Interviewer: A histidine sits on a helix at the heart of our site, on an acyl carrier protein family member from an unclassified Burkholderia.

The target is: MENGIAEKNAFVAKVIGILEHIMAHKELDIHIEPDTPLFDSRILDSVTFVEFITALEVELDVSVPDQKMSTQFFATPAHIGEHFGN

The starting nanobody is: QVQLVESGGGLVQAGDSLTLSCAASGRRFRHMAKGWFRQHPGKEREFVASIGLFGDITYYADSVKGRFTISRDDVKNMVYLQMNSLKPEDTAVYYCAASWTLRPVTSPEEYDYWGQGTQVTVSS

Computed backbone of the complex, before any changes:
Amino acid sequence: MENGIAEKNAFVAKVIGILEHIMAHKELDIHIEPDTPLFDSRILDSVTFVEFITALEVELDVSVPDQKMSTQFFATPAHIGEHFGN
Amino acid sequence: QVQLVESGGGLVQAGDSLTLSCAASGRRFRHMAKGWFRQHPGKEREFVASIGLFGDITYYADSVKGRFTISRDDVKNMVYLQMNSLKPEDTAVYYCAASWTLRPVTSPEEYDYWGQGTQVTVSS
Repeated sequence: MENGIAEKNAFVAKVIGILEHIMAHKELDIHIEPDTPLFDSRILDSVTFVEFITALEVELDVSVPDQKMSTQFFATPAHIGEHFGN
Repeated sequence: QVQLVESGGGLVQAGDSLTLSCAASGRRFRHMAKGWFRQHPGKEREFVASIGLFGDITYYADSVKGRFTISRDDVKNMVYLQMNSLKPEDTAVYYCAASWTLRPVTSPEEYDYWGQGTQVTVSS
């Protein structure tokens, strides 16, 4: 329903905020959209992926099971929202 | 690079309200947690208020709860401290600070950037 869509959009906005925070700390002022390809653009790599998963679990109260610890579930902020945003 | 400049300080009467502003240079400021600290004469800086990256989590020192409100405007690159029901005990130099943490923090050692301060004086 509309509340569920609004909650998912808010979750995706927080995902983007965390990603932009990680990039800004590394002195990269990058704008990220829900469809930004996170690995192709080098926003996520072996180091930032670990940082991001930690922040996602701690700050957004998400559990990332071992079966979903792969790049296909984290391709874009929208994909993260679809797989983890409920 | 982040530079912080406080403004809005001055002399007021007990019971008055005052709004402090902190202007930041640099686009990275909006990606940081923010805080306000104050320093009474001869004392260490003490925590006043902090706000996290998303603005939904705030902390306040017990001495200011219910009277002070921290807020942020990331479009204008500003953080504010609304101070109501001011008391002579609130007299201090007030400092704006920013941290690379996601959640708001209360220890000055966790803050990476500091302004130069603005004086608030509350007469009885």

Designer: Numbering runs sequentially along each chain. The structures are computed, so every binding effect is a prediction too.

Interviewer: Is the nanobody's Arg27Gln/Arg28His variant a predicted improvement over the start?

Designer: No, a step backward. Both replacements remove positive charge from CDR1, but neither design docks convincingly, so contacts cannot explain it.

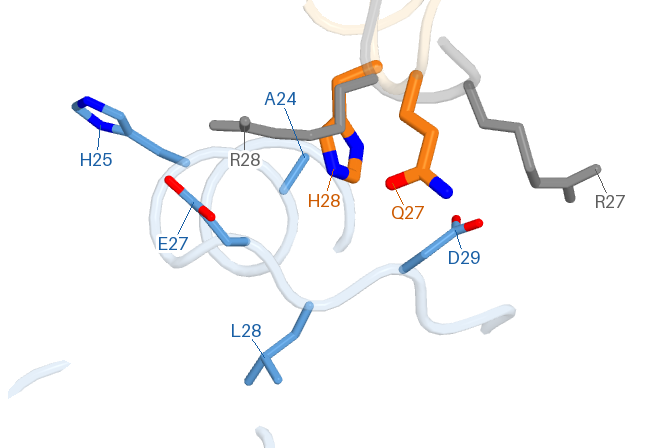
Arg27Gln/Arg28His near target Ala24, Glu27 and Asp29, with old side chains gray, new ones orange and target residues blue. Each close-up shows one of several predicted models, with close polar atoms joined by dashes; the text goes by what most predictions agree on, which may be fewer bonds.

Interviewer: Can Arg27Phe/Phe54Leu be regarded as beneficial?

Designer: Yes, greatly, in the predictions, and it becomes the running best. A defined pose appears. Phe27 lies against the target's Ala24, Glu27, Leu28 and Asp29, while Leu54 in CDR2 meets its Lys14, Gly17 and Ile18. Both plausibly bury nonpolar surface, though their contributions cannot be separated.

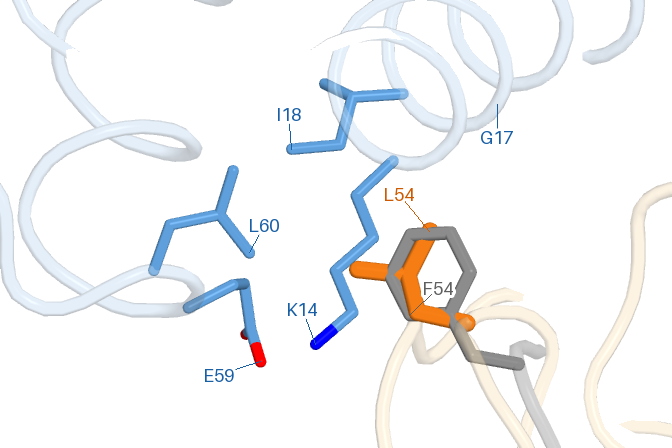
Phe54Leu beside target Lys14, Gly17 and Ile18.

Interviewer: Gain, loss or no change from Trp100Lys/Leu102Phe, in CDR3?

Designer: A large predicted loss, leaving no reliable pose. Trp100 covered the target's His21, Ala24 and His25, and Leu102 touched its His21 and Glu59. Lysine lacks tryptophan's broad face, but phenylalanine may also fit poorly.

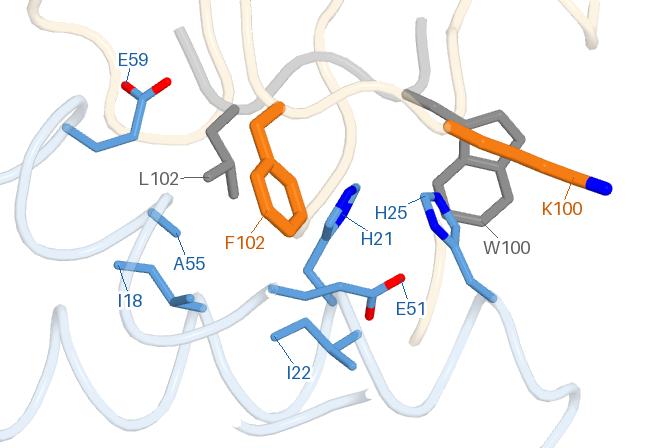
Trp100Lys/Leu102Phe near target His21, His25 and Glu59.

Interviewer: Against the running best, does Phe27Arg/His31Lys improve binding?

Designer: No, predicted binding declines sharply, and the placement becomes uncertain. Besides Phe27, it gives up the binder's His31, which rested on target Glu20 and Ala24 and made a backbone hydrogen bond with His21. Positive charges apparently cannot replace these rings, despite the acidic neighbors.

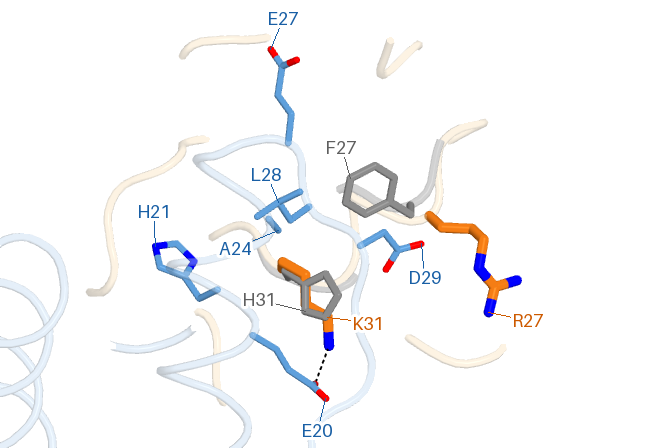
Phe27Arg/His31Lys near target Glu20, His21, Ala24 and Asp29.

Interviewer: Does Phe27Arg/Trp100Leu make the association less stable?

Designer: Yes, much less stable in the model, with no settled pose. Both original rings touched the target's Ala24. Leucine stays hydrophobic but offers less surface than tryptophan.

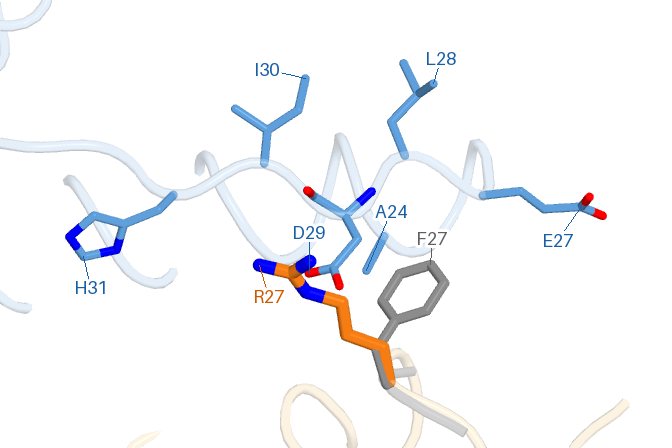
Phe27Arg, laid onto the earlier pose, near target Ala24, Leu28 and Asp29.

Interviewer: Is Phe27Arg/Trp100Lys an upgrade?

Designer: No, a steep predicted downgrade, again without dependable docking. Flexible, charged chains replace both rings around target Ala24, and burying charge there is probably costly.

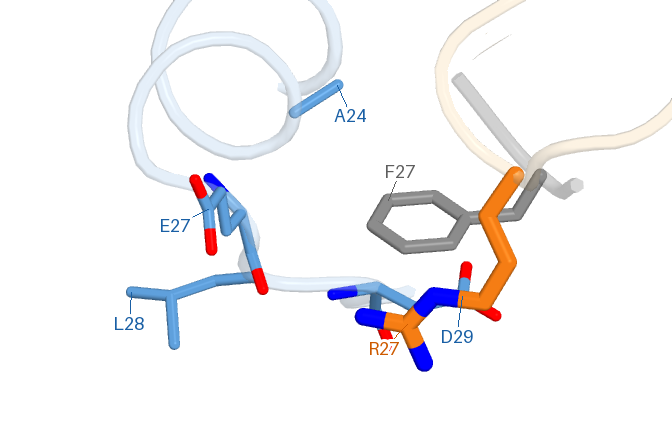
Phe27Arg, overlaid on the earlier pose, beside target Ala24, Glu27 and Leu28.

Interviewer: Is Phe27Arg/His31Phe an improvement?

Designer: No, a long step backward in the prediction, with the pose unresolved. Phenylalanine keeps a ring where His31 met target Glu20, but loses its polar nitrogens. Arg27 accompanies it, so the ring swap cannot be judged alone.

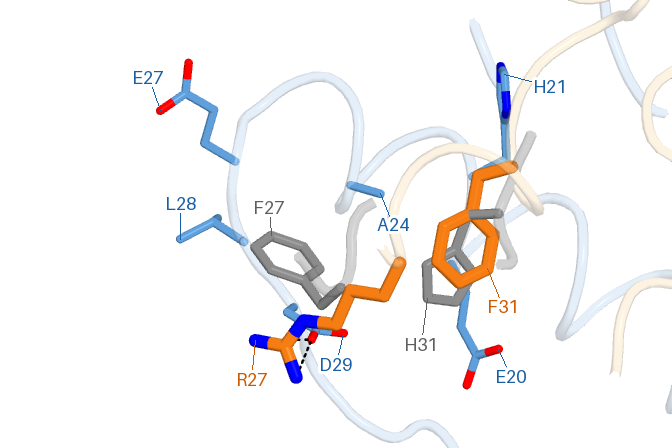
Phe27Arg/His31Phe near target Glu20, His21 and Ala24.

Interviewer: Is Leu54Tyr/Trp100Tyr beneficial?

Designer: No, it is predicted to be highly detrimental, and no clear pose survives despite Phe27 remaining. Tyrosine may crowd the helix at target Gly17, where Leu54 fitted, or cover His21 and His25 less well than Trp100.

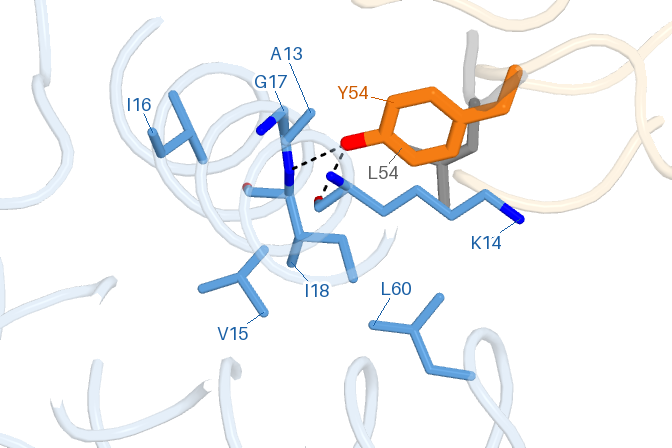
Leu54Tyr beside target Lys14, Gly17 and Ile18.

Interviewer: Gain, loss or no change from Phe27Ile/Leu53Ile?

Designer: A predicted loss, though the pose holds. Ile27 reaches only the target's Asp29, giving up Ala24, Glu27 and Leu28. Ile53 touches target His21 as Leu53 did, but Trp100 loses its packing there. Hydrophobicity alone seems insufficient, and shape probably matters too.

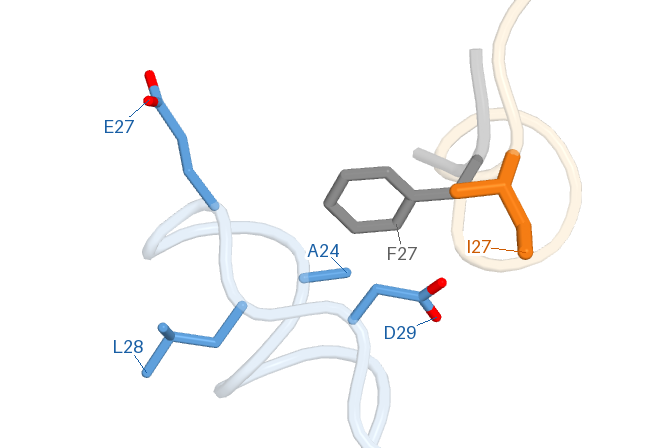
Phe27Ile near target Ala24, Glu27, Leu28 and Asp29.

Interviewer: Does Thr101Ser/Leu102Tyr improve binding?

Designer: Yes, predicted binding improves, and both replacements join the running best. Thr101 only grazed target His21, and Ser101 makes no lasting contact. Tyr102 keeps leucine's partners, His21 and Glu59, and adds the target's Ile18 and Ala55. That wider coverage is the likelier explanation, although it is not tested alone.

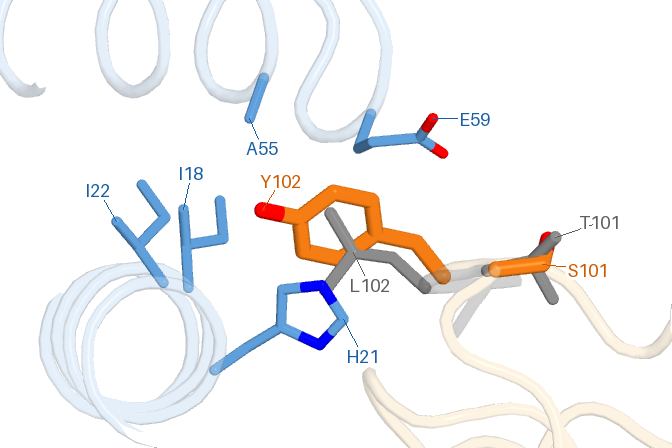
Thr101Ser/Leu102Tyr near target Ile18, His21, Ala55 and Glu59.

Interviewer: Does Arg28Lys/Asp56Asn make the association less stable?

Designer: No, the modeled association becomes more stable, so both carry forward. Lys28 keeps arginine's salt bridge with target Glu27, and the binder's position 56 has no persistent contact either way. The contacts don't explain the gain, though shedding a negative charge might suit this acidic target.

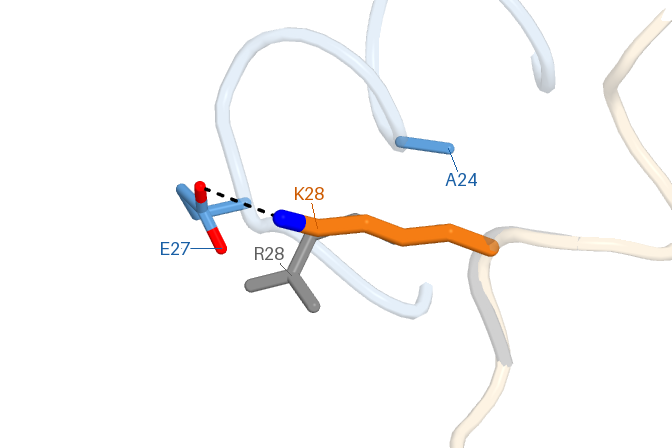
Arg28Lys beside target Ala24 and Glu27.

Interviewer: Is Phe27Asn/Trp100Tyr an upgrade?

Designer: No, a major predicted downgrade, without a trustworthy pose. Small, polar asparagine probably cannot cover target Leu28 as Phe27 did. Tyrosine also shrinks the ring at 100, where tryptophan in the running best both packs against target His21 and shares a backbone hydrogen bond with it.

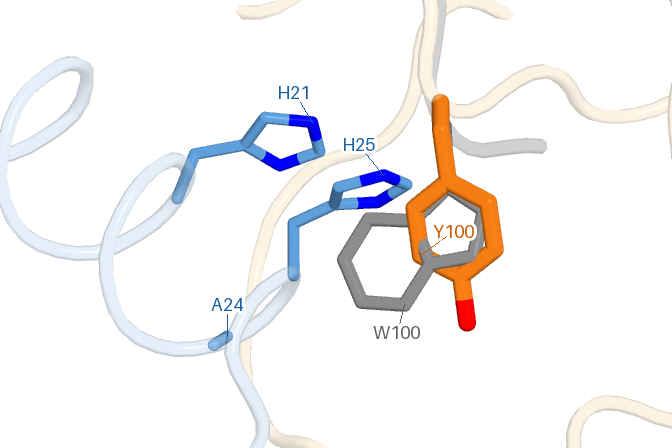
Trp100Tyr near target His21, Ala24 and His25.

Interviewer: Is Leu54Val/Tyr102Trp an improvement?

Designer: No, a big predicted step backward. Trp102 keeps tyrosine's contacts and adds target Ile22, and the binder's Arg30 gains a salt bridge with target Asp29. However, Val54 loses the target's Gly17 and Ile18, touching Lys14 and now Glu59 instead. Valine may be too short, or tryptophan too bulky. Extra contacts need not mean a better fit.

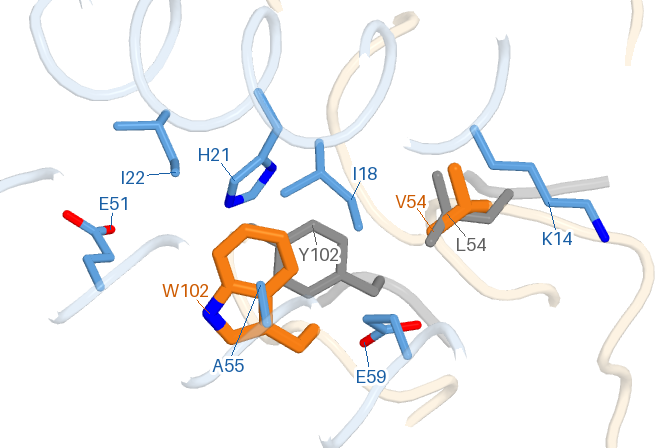
Leu54Val/Tyr102Trp near target Lys14, Ile18, Ile22 and Glu59.

Interviewer: Is Phe27Gln/Tyr102Lys beneficial?

Designer: No, severely detrimental in the model, and the docking becomes unclear. Lysine could in principle pair with target Glu59, but Tyr102 also covered nonpolar Ile18 and Ala55. Glutamine meanwhile removes the ring beside target Leu28.

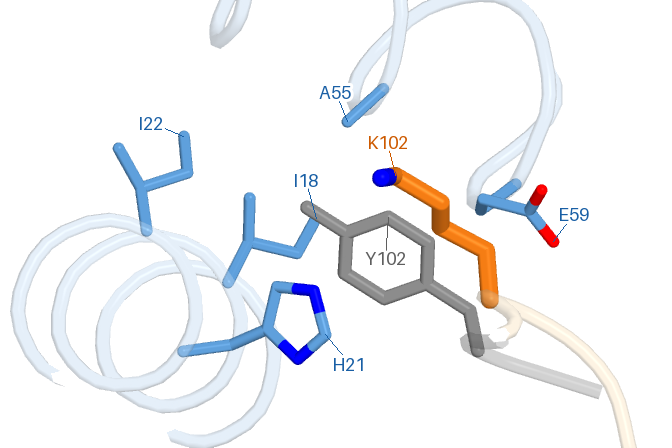
Tyr102Lys, laid onto the earlier pose, near target Ile18, Ala55 and Glu59.

Interviewer: Gain, loss or no change from Phe27His/Trp100Thr?

Designer: A heavy predicted loss, with no firm pose. Histidine is a smaller, more polar ring than Phe27, and threonine seems too short to span target His21 to His25 as Trp100 did.

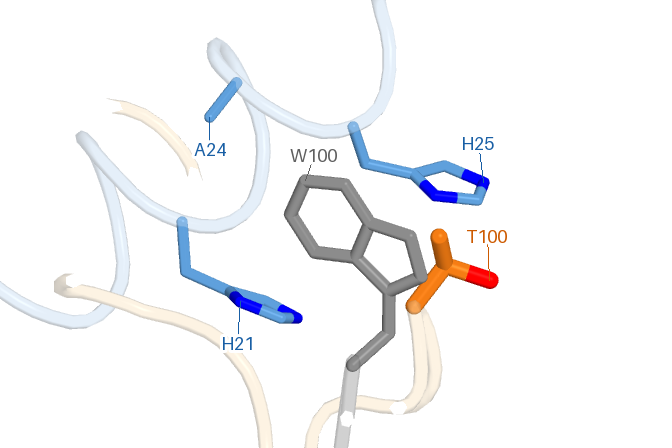
Trp100Thr near target His21, Ala24 and His25.

Interviewer: Does His31Ser/Trp100Leu improve binding?

Designer: No, predicted binding falls steeply, and the nanobody has no assured placement. Both original residues made backbone hydrogen bonds with target His21. Such bonds can survive a side-chain change, but the rings may have held the loops in position.

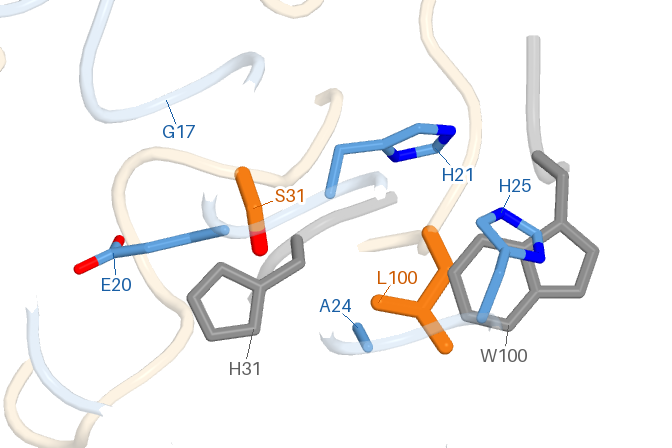
His31Ser/Trp100Leu near target Glu20, His21, Ala24 and His25.

Interviewer: Which design comes out best overall?

Designer: The one carrying Arg27Phe/Arg28Lys/Phe54Leu/Asp56Asn/Thr101Ser/Leu102Tyr. It has a confident modeled interface and is predicted to bind far better than the start.

Its sequence is: QVQLVESGGGLVQAGDSLTLSCAASGFKFRHMAKGWFRQHPGKEREFVASIGLLGNITYYADSVKGRFTISRDDVKNMVYLQMNSLKPEDTAVYYCAASWSYRPVTSPEEYDYWGQGTQVTVSS

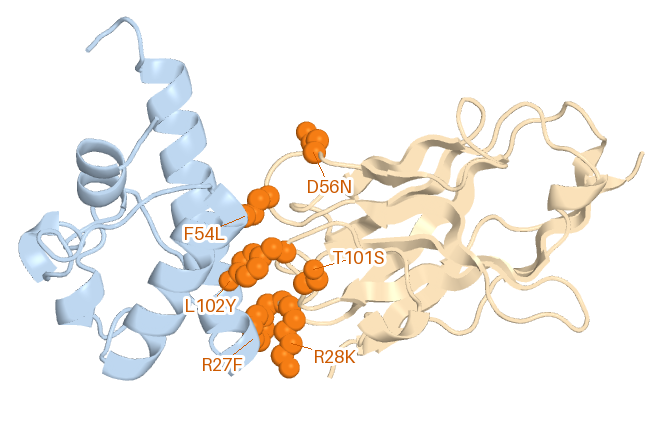
The final complex, with the target pale blue, the binder pale orange and side chains differing from the start as orange spheres.

Interviewer: So what does this target want from a binder?

Designer: The predictions favor surrounding its His21 with the binder's His31, Leu53, Trp100 and Tyr102, whose ring also reaches target Ile18 and Ala55. On one flank they favor Phe27 over the target's Ala24 and Leu28, and on the other a medium aliphatic chain, Leu54, against its Gly17 and Ile18. Positive charge suits the edges, where Lys28 and Arg103 pair with target Glu27 and Glu59.

They disfavor charged or smaller replacements for the rings at 27, 31, 100 and 102, and variants with valine or aromatic residues at 54 fare poorly. Since every replacement came paired with another, each single-position preference remains an inference.